Researcher: The target is a GyrI-like small molecule binding domain-containing protein.

Target sequence: MAFDYKKEYKDLYQPKRMPAIVTVPAMRFVAVDGVGDPNEEGGDYAKAMQLLYGISFTIKMNKKSNNPDEHIDGYFDYTVPPLEGLWSMEKGVPGVDYTRKTDFYWTSMIRLPEFVTDEVFAWAKASFASKHPEVDINRAYLFDFDEGVVAQVMHKGPYDDEPATVTILDGYARSQGYGLDFSDARRHHEIYLSDPRRAKPENLKTIIRHPVVKVG

Starting minibinder sequence: MDIYYLLPYKTKKGELKEVPVSIPSNSDFQDELYDIMQEADNLTSEEVEKKVEELYDKYEEEFQ

Modelled complex:
């Protein structure tokens, strides 16, 4: 049975319907940065998805390699975790403005196991790019991210309903003695548990995390 | 917001194609999807798309 981050770390990936303050440990991701509306068909966001999943599957499927040069120390089979995104607006604007999607700055990312060293990641990029020479492989990078203390909540429903959930989330954080701590490195964070192409809009699940700091 | 999970592959004619995918938290689905993509060099685009849709049907509850 493959290791599943969602099942093993339920506090991080299966939050209760009520908001909570949690400490997110340091994690390693494959990441791609971009700007613009994620809904643009054939746009830059779609190209980022190709890189993220191409590299992630190359790493997971190393289990099928018989090439000793491709051996990964400490390898274990795992379920590729859900897509995540860090989102912001231009400098000086805290959080995200849902009315300005073309102005979004984003980092799209997928969590990787700690056995993915710089050398393993370089192999995965080269392997994927050799099969798909048309991709801009150098856009993908290995990202160590220590998110720290956040307020988090499960959002159920369409993405356009998120502003109401965010209001509840931020109000909860204040009620617990925390202020929002948005900065260049501490951004609006989403984890996508559902695929909007396959799930009914009312059943979509998205984890929302906002960075916080204890006040007073 | 429409998020596209497009997995690239090459057909037996050498055509670069993409298939929309979602990747549920199910390792067997992920393994089977990858196996389809690895054999894509021997398939037409229509055959790839059919195999992917059959896979989604097999795991229908993962997408509800």
């Amino acid at each position: 049975m493959a290791f599943d981050y969602k099942k093993e770390y339920k506090d991080l990936y299966q939050p209760k319907r009520m908001p909570a303050i949690v400490t997110v440990p340091a994690m390693r991701f494959v990441a791609v940065d971009g700007v613009g509306d994620p809904n643009e068909e054939g746009g830059d966001y779609a190209k980022a998805m190709q890189l993220l999943y191409g590299i992630s599957f190359t790493i997971k499927m190393n289990k099928k390699s018989n090439n000793p040069d491709e051996h990964i120390d400490g390898y274990f089979d795992y379920t590729v975790p859900p897509l995540e995104g860090l989102w912001s607006m231009e400098k000086g604007v805290p959080g995200v403005d849902y009315t300005r999607k073309t102005d979004f700055y984003w980092t799209s990312m997928i969590r990787l196991p700690e056995f993915v060293t710089d050398e393993v990641f370089a192999w995965a990029k080269a392997s994927f790019a050799s099969k798909h020479p048309e991709v801009d492989i150098n856009r993908a990078y290995l990202f160590d991210f220590d998110e720290g203390v956040v307020a988090q909540v499960m959002h159920k429903g369409p993405y356009d309903d998120e502003p109401a959930t965010v209001t509840i989330l931020d109000g909860y954080a204040r009620s617990q003695g925390y202020g929002l701590d948005f900065s260049d490195a501490r951004r609006h964070h989403e984890i996508y548990l559902s695929d909007p192409r396959r799930a009914k809009p009312e059943n979509l699940k998205t984890i929302i995390r906002h960075p916080v700091v204890k006040v007073g | 917001m429409d998020i596209y999970y497009l997995l690239p592959y090459k057909t037996k004619k050498g055509e670069l194609k993409e298939v929309p995918v979602s990747i549920p938290s199910n390792s067997d689905f992920q393994d089977e999807l990858y196996d389809i993509m690895q054999e894509a060099d021997n398939l037409t685009s229509e055959e790839v798309e059919k195999k992917v849709e059959e896979l989604y049907d097999k795991y229908e509850e993962e997408f509800q």

Modeller: Every structure and binding effect discussed here is predicted by computation rather than measured.

Researcher: The first design changes the binder's tyrosine 4 to phenylalanine. This loop residue rests against the target's Arg197. What happens without its hydroxyl?

Modeller: The modelled interface holds level, so the starting sequence remains the working design. Phe4 only grazes the target's Ala46 and Met49. Neither the hydroxyl nor its residue's contact with Arg197 seems essential.

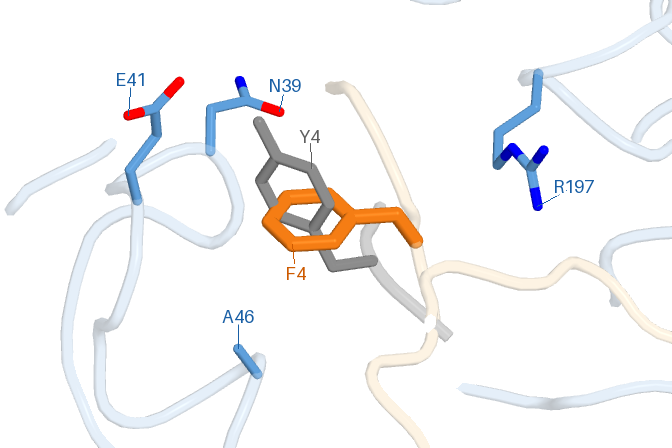
Tyrosine 4 to phenylalanine near target Ala46 and Arg197, with the old side chain gray, the new one orange and target residues blue. Only one of the repeated predictions is pictured each time, with dashes for its possible hydrogen bonds; some don't hold up in repeat predictions, and the text doesn't count them.

Researcher: What about isoleucine 3 to valine with tyrosine 56 to phenylalanine? Ile3, in the opening loop, touches the target's Tyr45, Tyr159 and Tyr192. Tyr56, in the binder's second helix, lies against target Arg198.

Modeller: The modelled interaction is about as strong as before, and neither mutation is kept. Val3 meets target Leu83 and Tyr192, while Phe56 stays on Arg198. Both replacements are conservative and probably offer similar nonpolar surfaces.

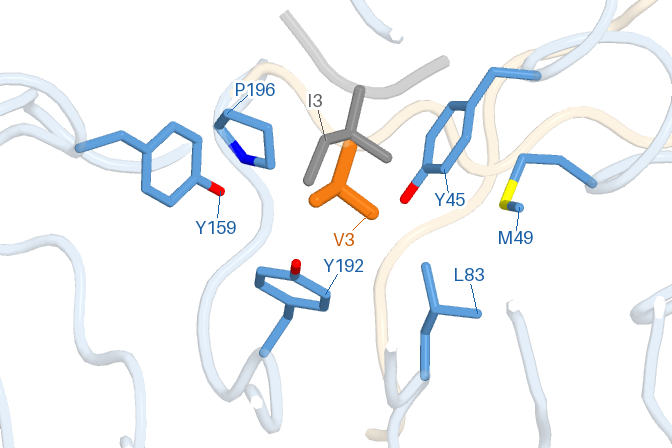
Isoleucine 3 to valine among target Tyr45, Leu83, Tyr159 and Tyr192.

Researcher: Next is tyrosine 34 to methionine, in the binder's first helix. The ring sits on the target's Phe57 and Met61.

Modeller: The modelled interface improves, and this becomes the working design. Met34 touches the same partners, so the contacts alone don't explain the gain. A flexible, nonpolar side chain may fit this hydrophobic helix face better than a rigid ring.

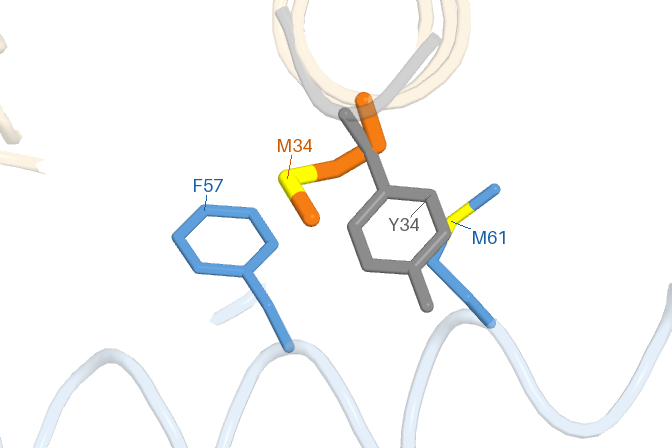
Tyrosine 34 to methionine beside target Phe57 and Met61.

Researcher: How do tyrosine 4 to aspartate and glutamate 53 to lysine fare together? Tyr4 leans on target Arg197, and Glu53, in the binder's second helix, forms a salt bridge with target Arg198.

Modeller: They make the modelled interaction weaker and are dropped. Asp4 gains a salt bridge to Arg197, but Lys53 has no lasting contact with the target. Replacing an acid with a base near these arginines plausibly costs more than the new bridge returns, though the mutations aren't separated.

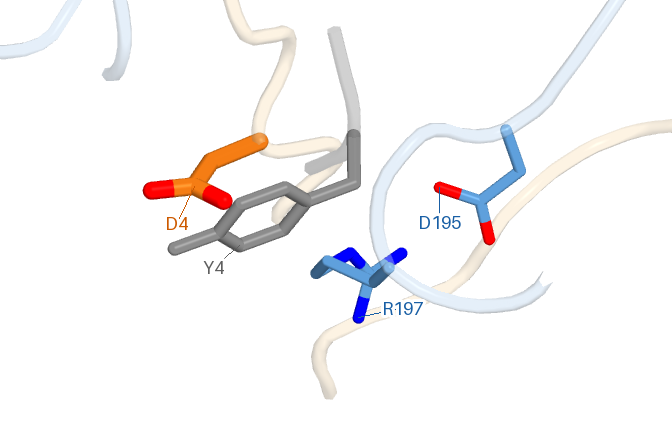
Tyrosine 4 to aspartate with target Asp195 and Arg197.

Researcher: Take proline 8 to phenylalanine with glutamine 30 to aspartate. Pro8, on the binder's first strand, contacts target Gln50 and His132. Gln30, in its first helix, nestles against target Phe57, Lys60, Thr79 and Val80, and hydrogen bonds to Val80's backbone.

Modeller: The modelled interface deteriorates, and the working design stands. The binder has no reliable placement, so new contacts can't be read. Aspartate is shorter than glutamine and lacks its amide hydrogen bond donor, which could matter at Val80. The bulky Phe8 might also contribute.

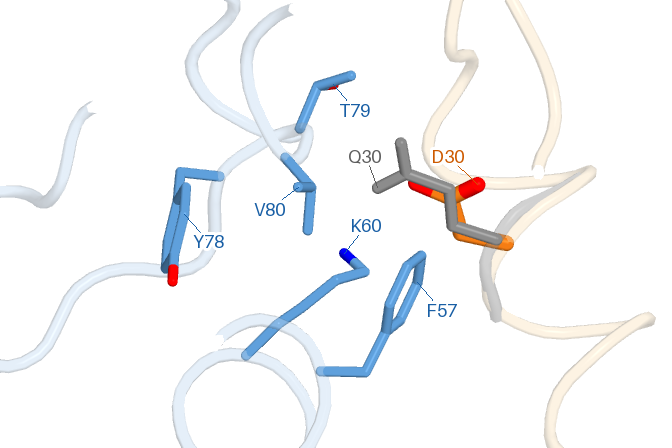
Glutamine 30 to aspartate near target Phe57, Lys60, Thr79 and Val80.

Researcher: Suppose glutamine 30 to aspartate comes with tyrosine 56 to leucine, replacing the ring that lies on target Arg198?

Modeller: The modelled interaction gets much weaker, and the pair is discarded. Again the binder's position is uncertain. Suspicion falls on the shared Asp30, although Leu56 could add to the loss.

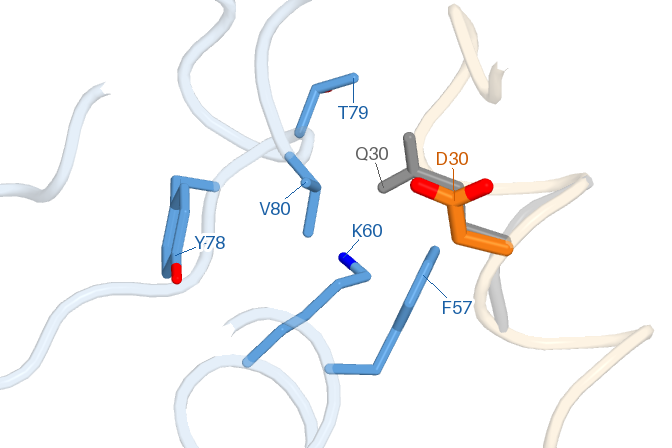
Glutamine 30 to aspartate near target Phe57, Lys60 and Val80, with the variant laid onto the earlier design's pose.

Researcher: And isoleucine 3 to tyrosine alone? In the working design, Ile3 touches target Leu83, Tyr192 and Pro196.

Modeller: There is little change in the modelled interface, and the mutation isn't adopted. Tyr3 finds no stable partner, but the binder's Tyr5 picks up target Pro196, and its Leu7 and Val21 reach target Tyr53. These contacts may compensate, which suggests position 3 is forgiving.

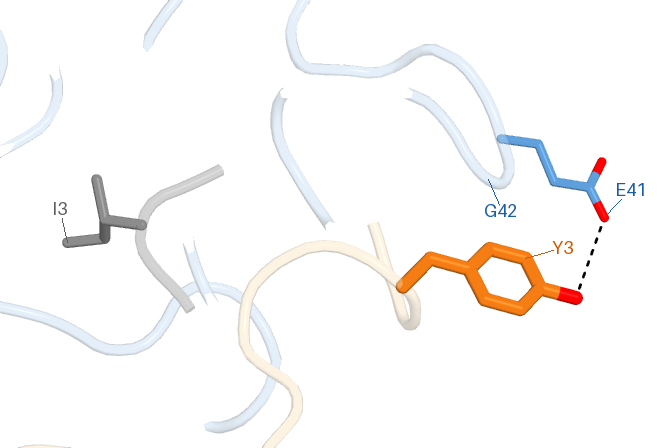
Isoleucine 3 to tyrosine near target Glu41 and Gly42, with the old binder laid onto the new pose.

Researcher: Now valine 21 to glutamate and serine 22 to tyrosine. Val21, on the binder's second strand, just brushes target Arg197. Ser22, in the following loop, hydrogen bonds to target Asp195.

Modeller: The modelled interaction stays roughly the same, so neither is carried forward. The pose shifts. Glu21 forms a salt bridge with target Arg198 but approaches the like charge of Asp195. Tyr22 lies along target Leu193, Ser194 and Asp195, hydrogen bonding to Leu193's backbone and, through its own backbone, to Asp195. Gains and losses appear to cancel.

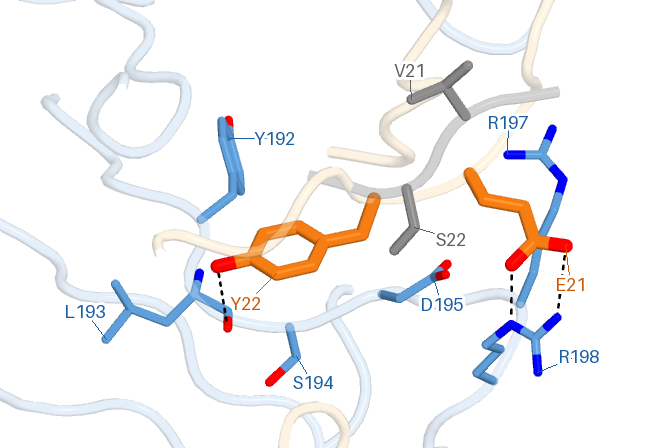
Valine 21 to glutamate and serine 22 to tyrosine beside target Leu193, Ser194, Asp195 and Arg198.

Researcher: What does tyrosine 56 to arginine do, where the binder's ring meets target Arg198?

Modeller: It leaves the modelled interaction weaker, so Tyr56 stays. Arg56 makes a salt bridge with target Asp195, yet it also presses against Arg198. Repulsion between the positive charges likely outweighs the bridge.

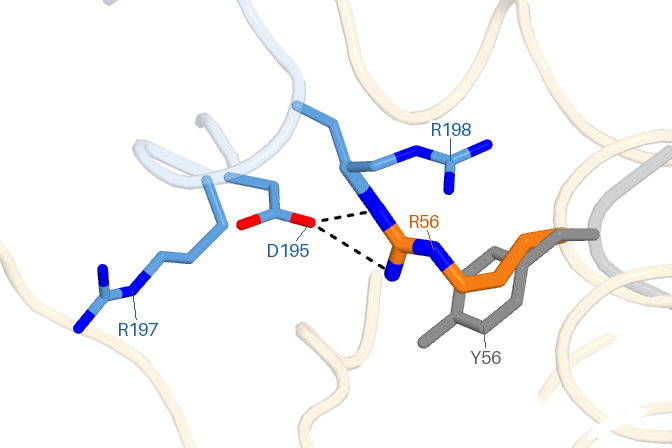
Tyrosine 56 to arginine with target Asp195, Arg197 and Arg198.

Researcher: Consider glutamine 30 to aspartate with tyrosine 56 to methionine. The old residues contact the target around Val80 and at Arg198, respectively.

Modeller: The modelled interface deteriorates sharply, and both are rejected. No trustworthy pose emerges. That is true of every design carrying Asp30, whatever accompanies it, so losing Gln30 is the likely cause, though it is never changed alone.

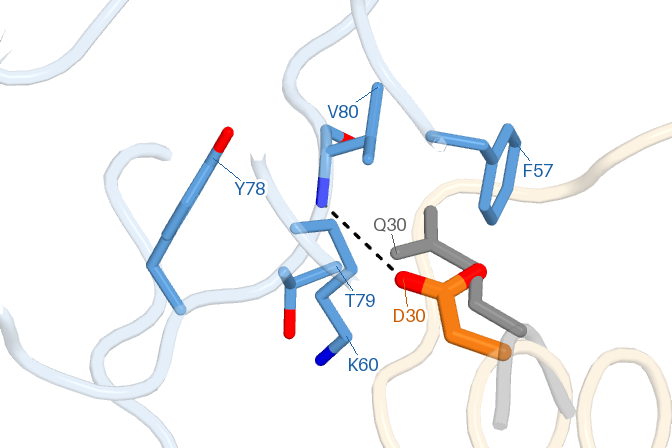
Glutamine 30 to aspartate beside target Phe57, Lys60, Tyr78, Thr79 and Val80.

Researcher: How about proline 24 to glutamine and phenylalanine 63 to tyrosine? Pro24, in a binder loop, touches target Leu193 and Ser194. Phe63, ending the second helix, rests on target Arg198.

Modeller: The modelled interface is essentially unchanged, as is the working design. Gln24 keeps proline's partners and hydrogen bonds to Leu193's backbone, while Tyr63 stays on Arg198. The binder's Ser22 loses its hydrogen bond to target Asp195, perhaps offsetting the new one.

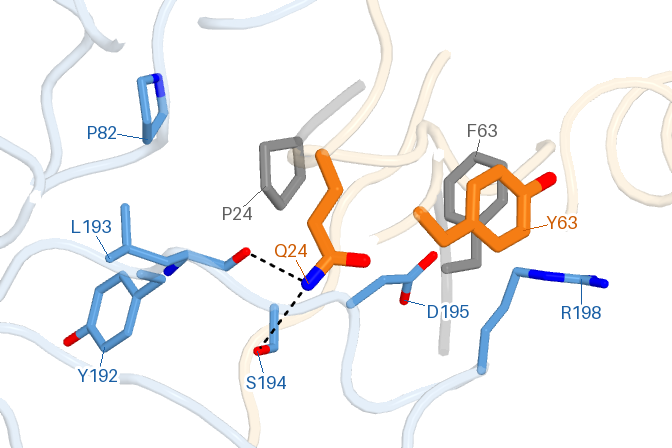
Proline 24 to glutamine and phenylalanine 63 to tyrosine near target Leu193, Ser194 and Arg198.

Researcher: Next come isoleucine 23 to methionine and tyrosine 56 to glutamine. Ile23, in the loop before the binder's first helix, sits against target Tyr53 and Phe57, and Tyr56 against target Arg198.

Modeller: The modelled interaction gets stronger, and both join Met34 in the working design. Each keeps its partners. New hydrogen bonds link the binder's Ser25 to target Lys6, and the backbone of its Leu6 to target Gln50. Methionine may mould to the aromatic rings, and glutamine offers arginine a polar, uncharged neighbour, but neither can be credited alone.

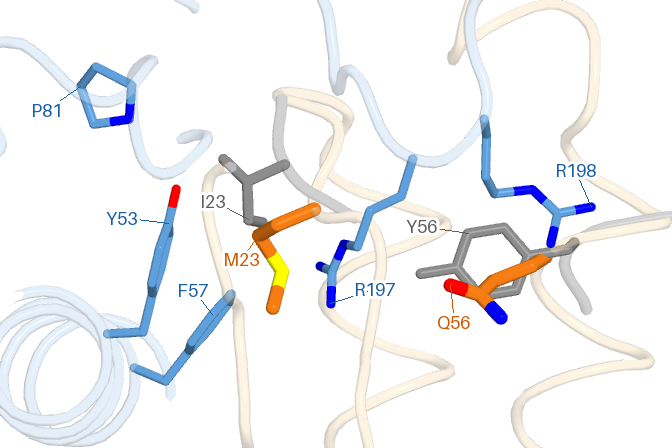
Isoleucine 23 to methionine and tyrosine 56 to glutamine with target Tyr53, Phe57 and Arg198.

Researcher: What follows from glutamate 53 to aspartate with phenylalanine 63 to alanine? Both old residues engage target Arg198, by salt bridge and by packing respectively.

Modeller: A much weaker modelled interaction, so they are set aside. The binder's placement becomes doubtful. Aspartate keeps the charge with less reach, and alanine removes the ring, so either or both could loosen the hold on Arg198.

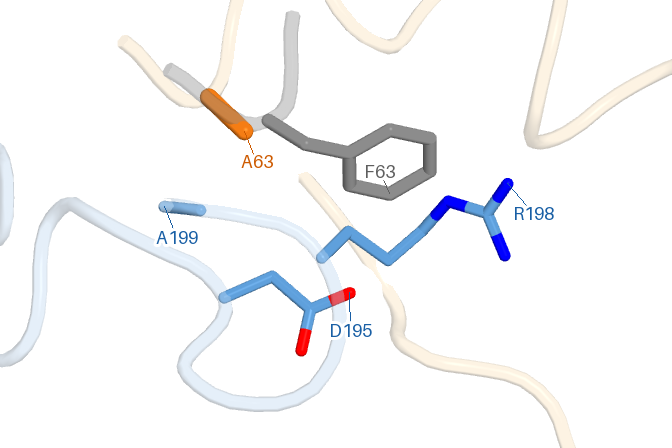
Phenylalanine 63 to alanine near target Asp195, Arg198 and Ala199.

Researcher: Then serine 25 to methionine. This binder loop residue touches target Lys6, Pro81 and Pro82, and hydrogen bonds to Lys6 and the backbone of target Val80.

Modeller: The modelled interface deteriorates greatly, and Ser25 is retained. Met25 touches target Lys6, Thr79 and Pro82, but the hydrogen bonds are gone. The site seems to need a small side chain with a hydroxyl, which nonpolar bulk can't replace.

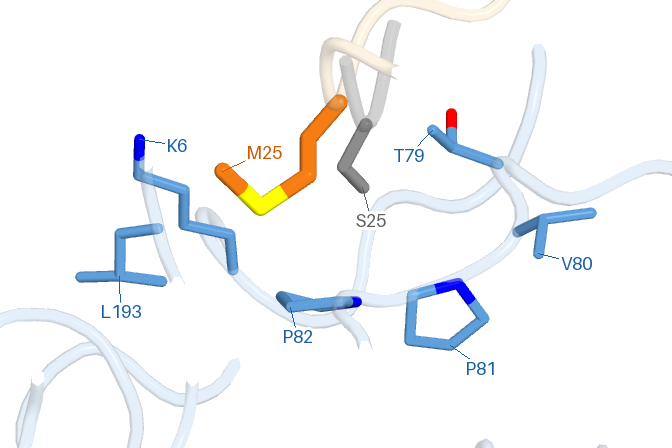
Serine 25 to methionine among target Lys6, Thr79, Val80, Pro81 and Pro82.

Researcher: What of glutamine 56 to isoleucine with glutamine 64 to glycine? Gln56 lies against target Arg198, and Gln64, at the binder's tip, hydrogen bonds to that arginine's backbone.

Modeller: Together they make the modelled interaction far weaker, and neither is kept. Ile56 still meets Arg198, while Gly64 only skims target Asn203. The binder's Met1 and Leu6 also lose backbone hydrogen bonds to the target. Losing the terminal anchor may matter, as may putting a beta-branched residue in the helix.

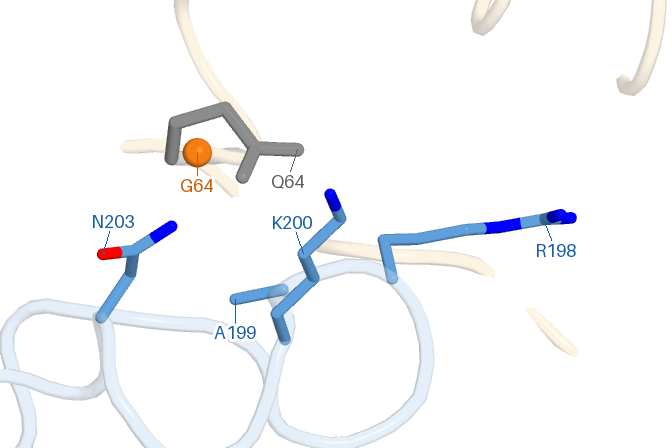
Glutamine 64 to glycine near target Arg198, Ala199, Lys200 and Asn203.

Researcher: And proline 8 to valine with methionine 37 to glutamate? Pro8 touches target His132, while Met37, in the binder's first helix, has no persistent target contact.

Modeller: The modelled interface improves greatly, making this the working design. Val8 rests on target Glu134, and Glu37 hydrogen bonds to His132. An unused position gains a polar partner, and valine generally suits a strand better than proline. Either could account for the gain.

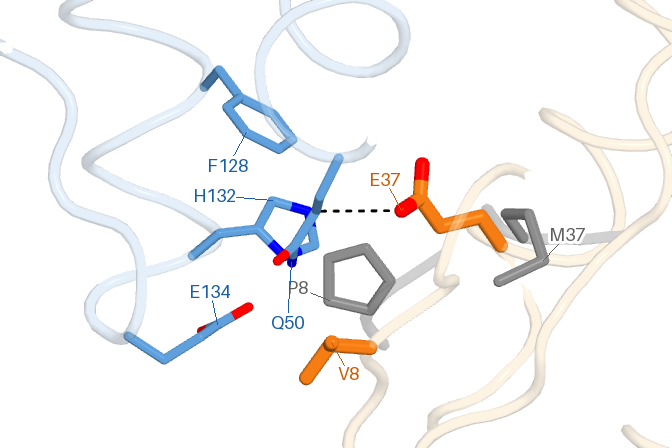
Proline 8 to valine and methionine 37 to glutamate near target His132 and Glu134.

Researcher: Which design is best overall?

Modeller: That one, carrying Val8, Met23, Met34, Glu37 and Gln56. Its modelled interaction is far stronger than the starting design's, and its interface is predicted with confidence.

Final sequence: MDIYYLLVYKTKKGELKEVPVSMPSNSDFQDELMDIEQEADNLTSEEVEKKVEELQDKYEEEFQ

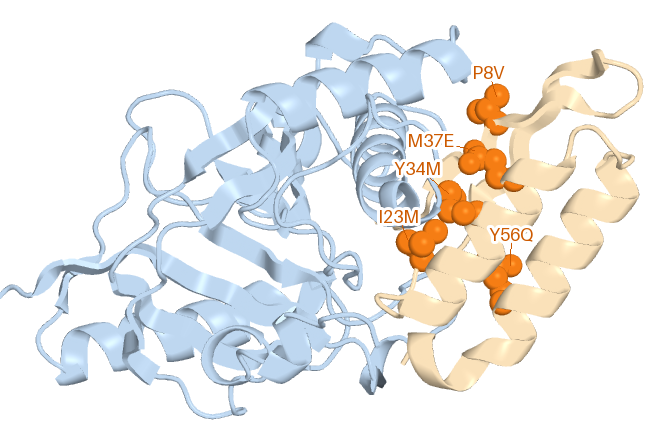
The whole final complex, with the target pale blue, the binder pale orange and side chains that differ from the start as orange spheres.

Researcher: So what does this target want from a binder?

Modeller: The predictions favor flexible nonpolar side chains on the target's Tyr53, Phe57 and Met61, supplied by the binder's Met23 and Met34. Nearby, they favor small, polar Ser25 and the amide of Gln30, both hydrogen bonding to the target's Val80 backbone. The binder's Asp31 and Asp35 pair with target Lys60, Lys63 and Lys64, though neither is varied.

Around target Arg198, they favor acids at binder positions 53, 57 and 60, an aromatic ring at 63, and glutamines at 56 and 64. Val8 and Glu37 together suit the target's His132 and Glu134. The binder's Met1 sits among target aromatics, while positions 3 and 4 tolerate some change.

The predictions argue against positive charge beside the target's Arg198, nonpolar bulk at binder position 25, aspartate at 30, and trimming the side chains that hold Arg198. An added salt bridge or hydrogen bond seems to help little when it brings repulsion or costs an existing contact.